User: The target is a barstar (barnase inhibitor) domain-containing protein from Psychrobacter.

Target sequence: MSQAIYYINQNGINQNGTTLSDSIPEQAVNIPIGKVLDKENLLTSLAKACDFPSYFVHNWDSAWDCLTDSDVTHLQLSLTKTETINTKDFNVFKSIIEDAYKDFGKPQLWVIVSSEIVSSEDKD

Starting nanobody sequence: QVQLVESGGALVQPGGSLRLSCAASGFTLSGYQMRWYRQAPGKEREWVATISRSSSNIAYEDSVKGRFTISRDDARNTVYLQMNSLKPEDTAVYYCAKLRYDAEIGGPKISWGQGTQVTVSS

Modelled complex:
């Protein structure tokens, strides 16, 4: 069953014949994020990655509008170099992806995590 | 005052056609994703069609695909629903809706119109 959001463990390459590069569609547009994942950084990077139109205003509701207007079908977000995650902001970001996918069947998001982030101390 | 006013609902025979209009006042329609919903007596309001802010993405509920067409005319501040091949099960009050994302509830906030009655009966 298709989902809006998939998680890929960077260190799980070749498990069940699946690798990070094999699991992520080649057309997936990268959302560049650095050491801090928060609202400002997510909105900036999403807008650039999806080439948001000029009506974009730097807030969540405008990002949702722009995403639902977008023709982008596949996104990827690497958290392997991320040190700080604002969980509230990340949850809003994910809900925007999920709502757009529910409406239009796109986009889908692949979130790339490292083994260090996915270790026993950082479970959801 | 922000308003959505639907019109064009009527009594029509099975197989007939209707065009519903939704006029917006007090705001600019071009800034919003718009939807049509419908509610039959004693039933929950159900989604019918969605059109994205720029009209670049459109989606329909399965039972109306190929029969209904949503469109918008931002210059006239109006959304339309063209309904063809109408069936008795299409009988409902039809509502247009304006959507904005609300981060506090984690989903779209819906502003409803007043509704227009469509009755399909021989």
């Amino acid at each position: 069953m298709s989902q809006a959001i998939y998680y890929i463990n960077q260190n799980g390459i070749n498990q069940n014949g699946t690798t990070l590069s094999d699991s992520i569609p080649e057309q997936a547009v990268n959302i560049p994020i650095g050491k801090v994942l928060d609202k400002e950084n997510l909105l900036t990077s999403l807008a650039k990655a999806c080439d948001f139109p000029s009506y974009f205003v730097h807030n969540w509701d405008s990002a949702w509008d722009c995403l639902t207007d977008s023709d982008v079908t596949h996104l990827q977000l690497s958290l392997t170099k991320t040190e700080t995650i604002n969980t509230k902001d990340f949850n809003v970001f994910k809900s925007i992806i999920e709502d757009a996918y529910k409406d239009f069947g796109k986009p889908q998001l692949w979130v790339i995590v490292s083994s260090e982030i996915v270790s026993s101390e950082d479970k959801d | 005052q922000v308003q959505l006013v639907e019109s064009g609902g009527a009594l029509v025979q099975p197989g007939g056609s209707l065009r519903l209009s939704c006029a917006a006042s007090g705001f600019t329609l071009s800034g919003y994703q718009m939807r049509w919903y419908r509610q039959a007596p004693g039933k929950e309001r159900e989604w019918v069609a969605t059109i994205s802010r720029s009209s670049s993405n459109i989606a329909y509920e399965d039972s109306v695909k190929g029969r209904f067409t949503i469109s918008r005319d931002d210059a006239r501040n109006t959304v339309y629903l063209q309904m063809n091949s109408l069936k008795p099960e299409d009988t409902a009050v039809y509502y247009c809706a304006k959507l904005r994302y609300d981060a506090e509830i984690g989903g779209p906030k819906i502003s409803w119109g007043q509704g227009t009655q469509v009755t399909v009966s021989s």

All structures and outcomes here come from computational predictions of the binding interface, not from measurements.

What happens on changing the binder's serine 52 to arginine and serine 55 to asparagine?

Reply: The variant underperforms badly in silico. Ser52 lies against target Asp69 and hydrogen-bonds to it, while Ser55 only grazes it. Afterwards, no reliable binding arrangement emerges. Arginine complements aspartate in charge but may be too long for this spot, although the step cannot separate the substitutions.

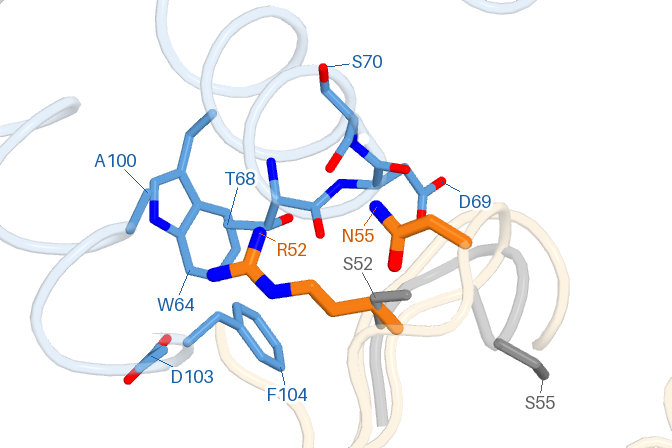
Serine 52 to arginine and serine 55 to asparagine are overlaid on the earlier pose, with old side chains gray, new ones orange and target residues, including Asp69 and Phe104, blue. Only one of the repeated predictions is pictured each time, with dashes for its possible hydrogen bonds; some don't hold up in repeat predictions, and the text doesn't count them.

User: What about arginine 35 to leucine with serine 56 to threonine?

Reply: The modelled interaction gets much weaker. In the starting design, still the incumbent, Arg35 forms a salt bridge with target Asp103, and Ser56 hydrogen-bonds to the backbone of target Asp69. The variant cannot be placed with confidence, possibly because leucine has no charge to offer Asp103.

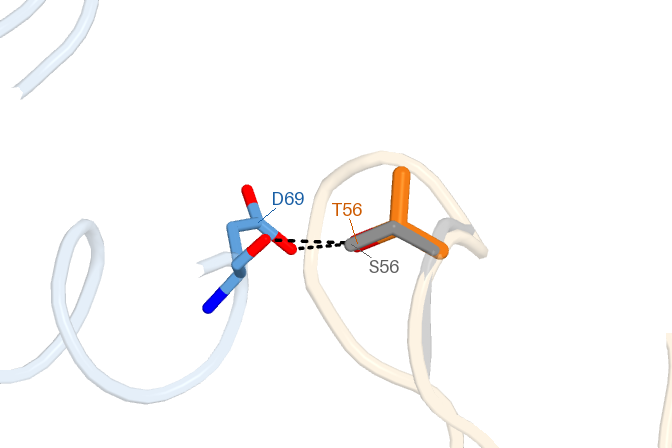
Serine 56 to threonine is shown beside target Asp69.

User: And leucine 99 to valine with tyrosine 101 to leucine?

Reply: This is predicted to be severely damaging. Leu99 rests on target Trp64, while Tyr101 contacts target Trp60, Trp64, Val92 and Ile96 and hydrogen-bonds to Ser95. The new contacts are uncertain, but smaller side chains probably cover this hydrophobic patch less well.

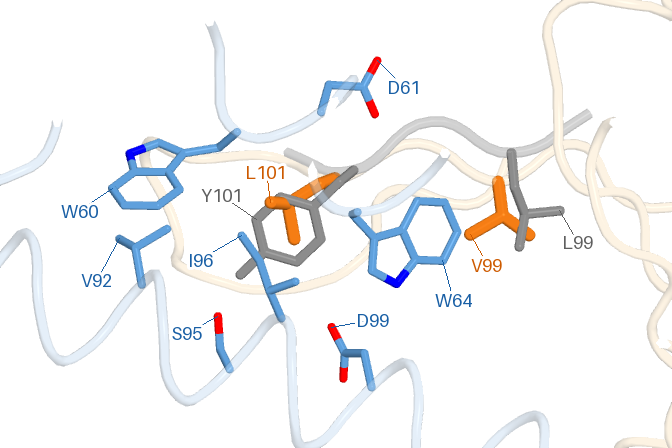
Leucine 99 to valine and tyrosine 101 to leucine appear with target Trp60, Trp64 and Ile96.

User: How does glutamine 33 to valine fare with tyrosine 101 to phenylalanine?

Reply: The pair is predicted to be tolerated, about level with the incumbent, which stays. Val33 leans on target Trp64 as glutamine does. Phe101 keeps the ring's packing, loses the hydrogen bond to target Ser95 and adds a backbone hydrogen bond to target Asp61. Binder Ser56 also gains a hydrogen bond to target Asp69. The tyrosine hydroxyl seems dispensable here.

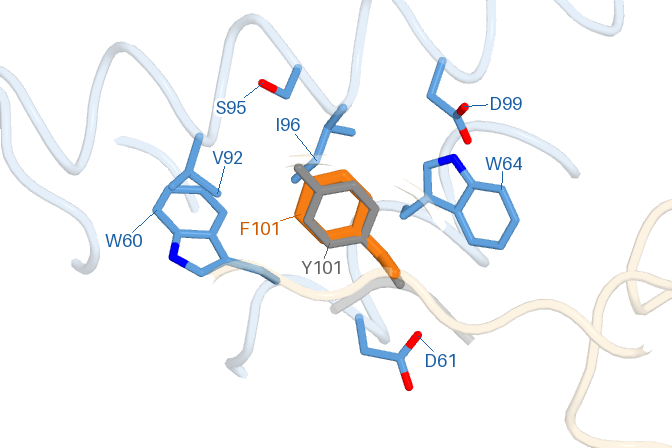
Tyrosine 101 to phenylalanine is shown among target Trp60, Asp61, Trp64 and Ser95.

User: What follows from serine 52 to lysine and proline 108 to lysine?

Reply: In silico, it underperforms by a wide margin. Ser52 loses the hydroxyl that bonds to target Asp69, and no dependable pose results. Crowding by lysine is plausible, but Pro108, though it only brushes target Asp99, may help shape the binder's CDR3 loop.

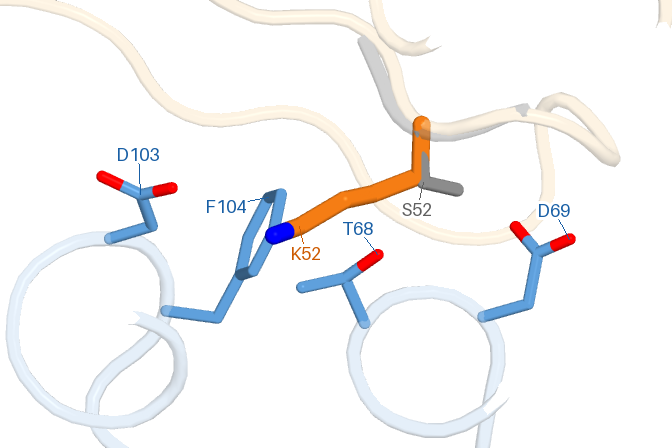
Serine 52 to lysine is superimposed on the earlier pose near target Asp69 and Phe104.

User: What about asparagine 57 to valine and alanine 103 to tryptophan?

Reply: The modelled interaction becomes far weaker. Asn57 hydrogen-bonds to target Lys106 and the backbone of Thr68 and Ser70, and lies against Phe104. Valine's side chain cannot make such bonds. Binder Ala103 fits against target Trp60 and Val92, where tryptophan may be too large. Without a trustworthy pose, both explanations remain inferences.

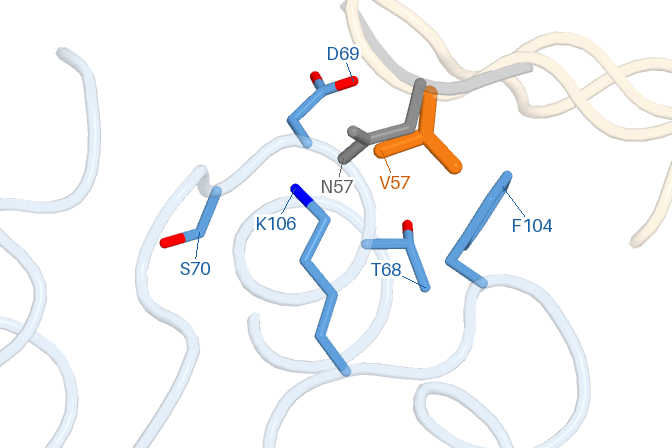
Asparagine 57 to valine is overlaid on the earlier pose beside target Thr68, Ser70 and Lys106.

User: And asparagine 57 to threonine with glycine 107 to arginine?

Reply: These substitutions are predicted to be highly damaging. The binder's placement becomes uncertain. Threonine is polar but may lack the reach for asparagine's hydrogen bonds. Replacing Gly107, which skims target Asp99, could also restrict the loop.

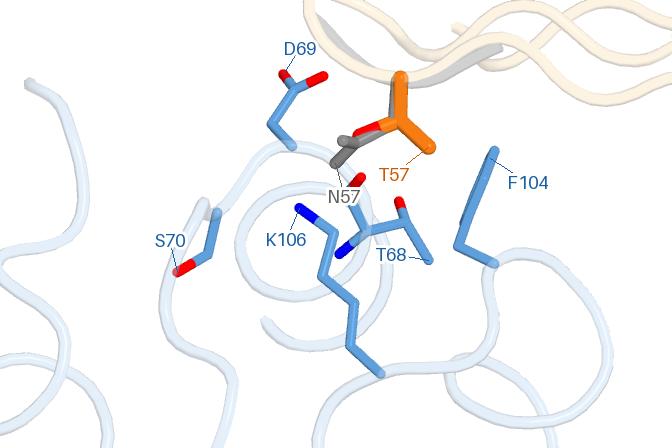
Asparagine 57 to threonine is laid onto the earlier pose near target Thr68, Ser70 and Lys106.

User: What do arginine 53 to tryptophan and arginine 100 to asparagine do?

Reply: They make the modelled interaction much weaker. Arg53 contacts target Tyr55 and forms a salt bridge with Asp65, while Arg100 pairs with target Asp61 and Asp65. Stripping positive charge from opposite this acidic surface may explain why no convincing complex is predicted.

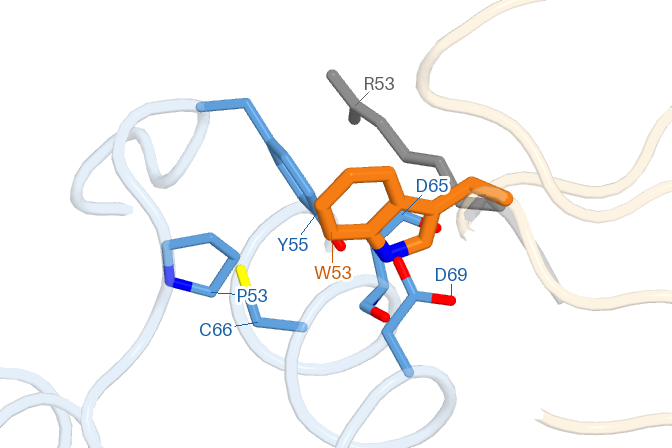
Arginine 53 to tryptophan is overlaid on the earlier pose by target Tyr55, Asp65 and Asp69.

User: How about tyrosine 101 to phenylalanine with glycine 106 to arginine?

Reply: This variant outperforms the incumbent in silico and replaces it. Gly106 hardly reaches target Ser95 and Asp99, whereas Arg106 settles against target Asn91 and Val92. Phe101 retains the hydrophobic patch, trading the hydrogen bond to target Ser95 for a backbone one to Asp61. Binder Arg100 loses its salt bridge to Asp61. The arginine's added packing may supply the gain, though it is not tested alone.

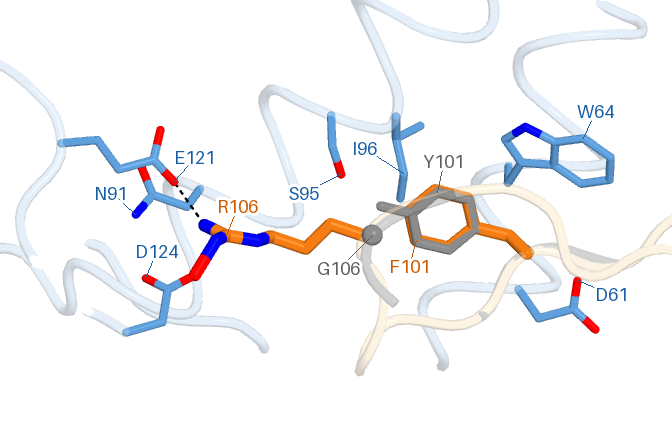
Tyrosine 101 to phenylalanine and glycine 106 to arginine appear with target Trp64, Asn91 and Ser95.

User: From there, what about arginine 100 to valine and phenylalanine 101 to valine?

Reply: The pair underperforms sharply in silico, leaving no reliable pose. Arg100 now makes only glancing contact with target Asp61 and Trp64, so the likelier cause is losing the Phe101 ring, which spans far more hydrophobic surface than valine can.

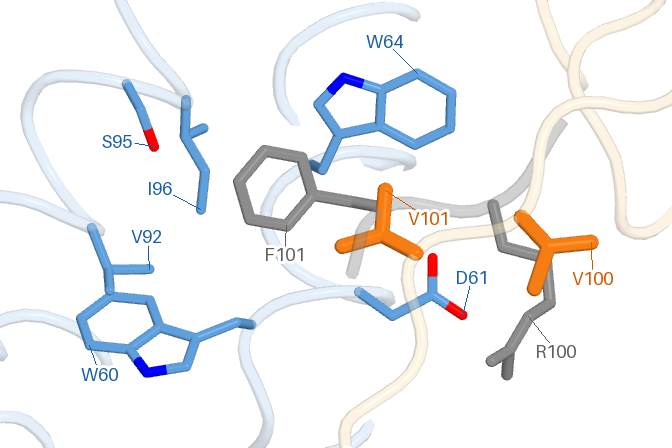
Arginine 100 to valine and phenylalanine 101 to valine are superimposed on the earlier pose near target Trp60, Asp61 and Trp64.

User: And serine 52 to glutamate with arginine 106 to glutamine?

Reply: The modelled interaction gets far weaker, and its geometry is unresolved. Glutamate would put a negative charge where Ser52 bonds to target Asp69, while glutamine may forfeit Arg106's packing against target Asn91 and Val92. Long residues of either charge at binder position 52 now accompany large losses, suggesting limited room.

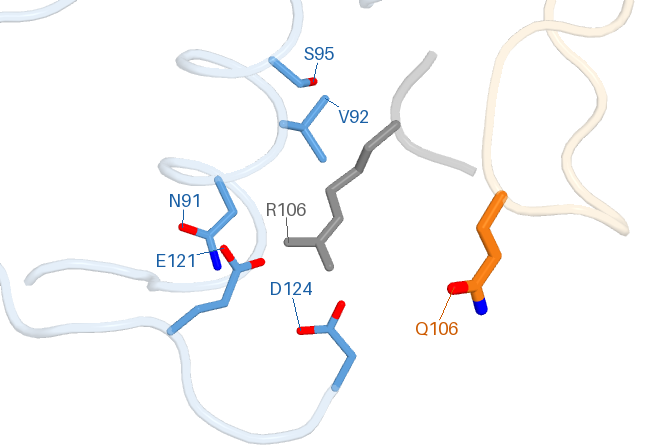
Arginine 106 to glutamine is overlaid on the earlier pose beside target Asn91 and Val92.

User: What happens with arginine 100 to lysine and phenylalanine 101 to tyrosine?

Reply: The step is predicted to be advantageous, giving a new incumbent that retains Arg106. Lys100 rests against target Asp61, which the arginine only grazes. The restored tyrosine sits differently, leaving target Trp60 and Val92 for Asp61 and Asp99 while keeping Trp64 and Ile96. Its hydrogen bonds to target Asp99 and the Ile96 backbone may contribute, as may the lysine's closer fit.

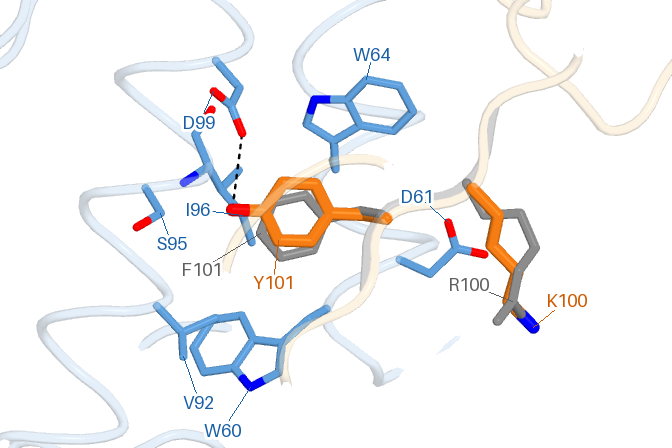
Arginine 100 to lysine and phenylalanine 101 to tyrosine are shown with target Asp61, Trp64, Ile96 and Asp99.

User: What about glutamine 33 to asparagine and isoleucine 105 to leucine?

Reply: That underperforms in silico. Asn33 stays against target Trp64 and adds a hydrogen bond to Thr68, while neither residue at binder position 105 touches the target consistently. The contacts do not explain the decline.

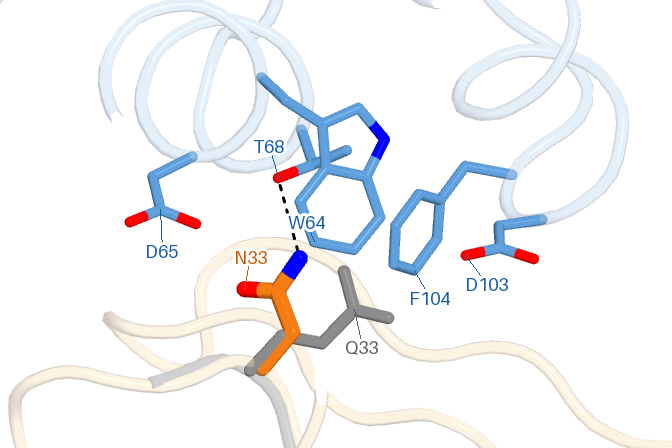
Glutamine 33 to asparagine appears beside target Trp64 and Thr68.

User: And serine 55 to glycine with leucine 99 to lysine?

Reply: The modelled interaction gets stronger, and both substitutions enter the incumbent. Lys99 preserves leucine's contact with target Trp64 and adds salt bridges to target Asp99 and Asp103. Its hydrocarbon stem and charged tip seem suited to an aromatic surface edged by acids. Binder Lys100 gains a salt bridge to target Asp65, while Tyr101 lets go of target Asp99. Gly55, like serine, scarcely meets target Asp69, but a contribution from it cannot be excluded.

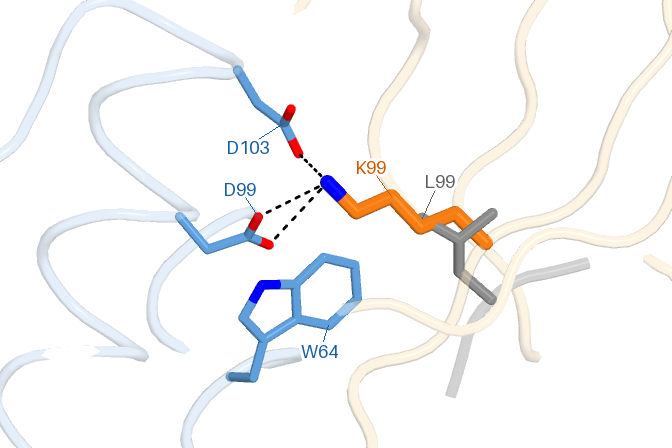
Leucine 99 to lysine is shown with target Trp64, Asp99 and Asp103.

User: How do arginine 35 to histidine and alanine 59 to aspartate fare?

Reply: They are predicted to be very damaging. The shorter His35 loses the salt bridge to target Asp103. Asp59 gives up alanine's packing against target Phe104 and brings negative charge near Asp103, probably an unfavorable pairing. A new contact between binder Gln33 and Phe104 does not compensate.

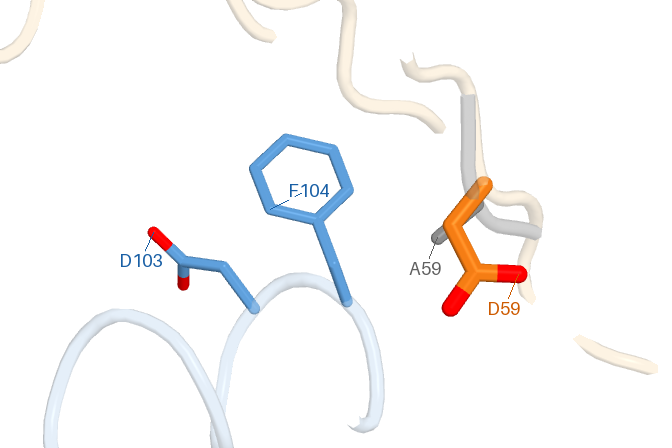
Alanine 59 to aspartate appears next to target Asp103 and Phe104.

User: What about serine 54 to asparagine with tyrosine 101 to histidine?

Reply: A much weaker modelled interaction results. Asn54 keeps the backbone hydrogen bond to target Asp69 but loses the one from serine's hydroxyl. His101 still meets target Trp64 and Ile96, switching its hydrogen bond from Ser95 to Asp99. Target Phe104 loses binder Ala59 and gains Gln33. Either the missing serine hydroxyl or the smaller, more polar ring could be responsible.

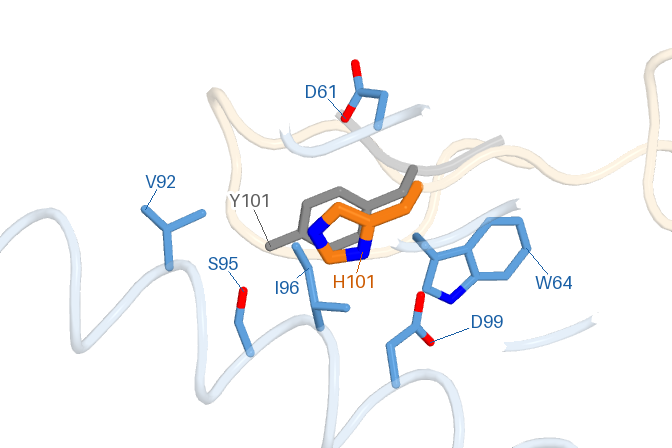
Tyrosine 101 to histidine is shown among target Trp64, Ser95, Ile96 and Asp99.

User: And serine 56 to glycine with isoleucine 58 to alanine?

Reply: The variant underperforms the incumbent in silico. Gly56 loses serine's hydrogen bond to the backbone of target Asp69, a plausible cause. Binder position 58 remains at the fringe of target Phe104, while Gln33 gains contact with that ring.

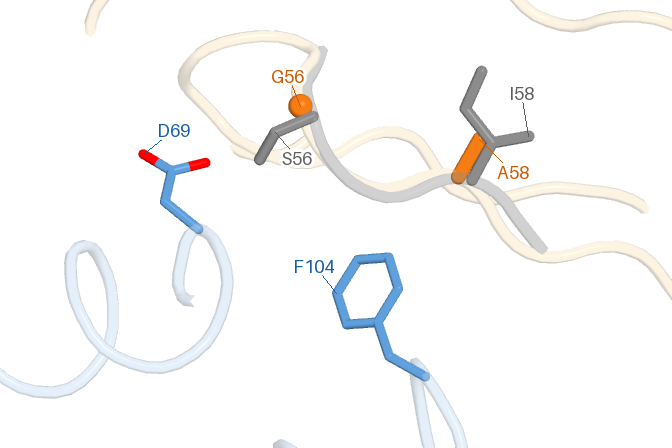
Serine 56 to glycine and isoleucine 58 to alanine appear with target Asp69 and Phe104.

User: What comes of glutamine 33 to isoleucine and serine 54 to lysine?

Reply: The combination is predicted to be strongly damaging. Ile33 extends its packing from target Trp64 to Thr68 and Phe104, but loses the hydrogen bond that the incumbent's Gln33 makes to target Asp103. Lys54 lies against target Tyr55 and Asp69, keeping the backbone bond to Asp69 but not the side-chain one. Although binder Ser56 gains a hydrogen bond to Asp69, the additions apparently cannot replace the lost polar contacts.

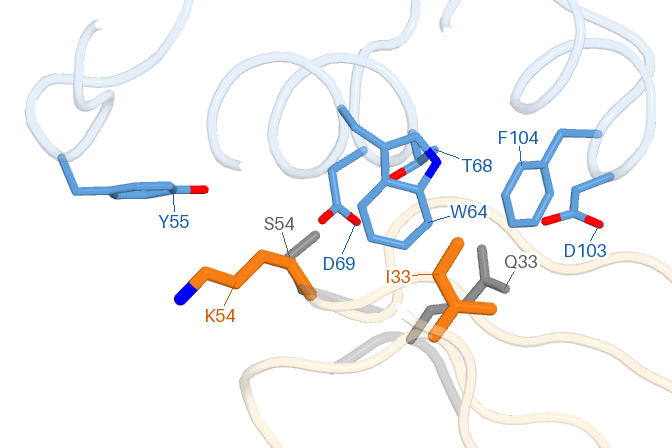
Glutamine 33 to isoleucine and serine 54 to lysine are shown with target Tyr55, Trp64, Asp69 and Asp103.

User: Which design is best overall, and what does this target want from a binder?

Reply: The incumbent, which far outperforms the start in silico. It carries serine 55 to glycine, leucine 99 to lysine, arginine 100 to lysine and glycine 106 to arginine.

Final sequence: QVQLVESGGALVQPGGSLRLSCAASGFTLSGYQMRWYRQAPGKEREWVATISRSGSNIAYEDSVKGRFTISRDDARNTVYLQMNSLKPEDTAVYYCAKKKYDAEIRGPKISWGQGTQVTVSS

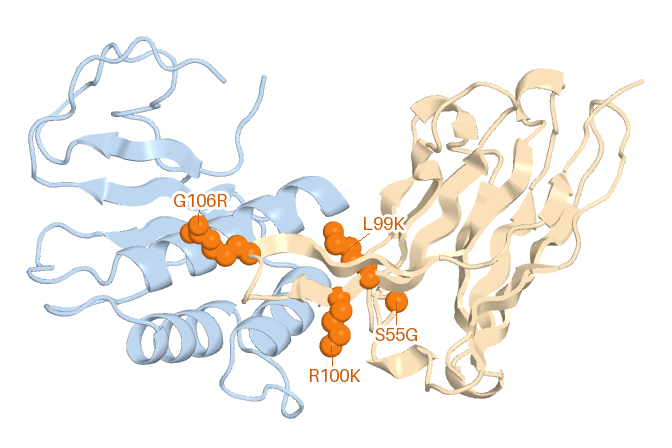
The whole final complex shows the target in pale blue and the binder in pale orange, with side chains that differ from the start as orange spheres.

Because every step pairs substitutions, preferences at single positions are inferred. In the binder's CDR3, the predictions favor tyrosine or phenylalanine at 101 against target Trp64 and Ile96. Around that ring they favor long, positive side chains: Lys99 reaching target Asp99 and Asp103, Lys100 pairing with target Asp65, and Arg106 lying against target Val92.

In CDR2, they favor small hydrogen-bonding serines at 52, 54 and 56 around target Asp69, Arg53 opposite target Asp65, Asn57 bonding to target Thr68, Ser70 and Lys106, and compact Thr50 and Ala59 against target Phe104. In CDR1, Gln33 and Arg35 supply polar partners for target Asp103.

The predictions argue against enlarging those serines, replacing the ring at 101 with an aliphatic residue or histidine, removing positive charges or adding acids opposite the target's aspartates, and trading hydrogen bonds for hydrophobic bulk.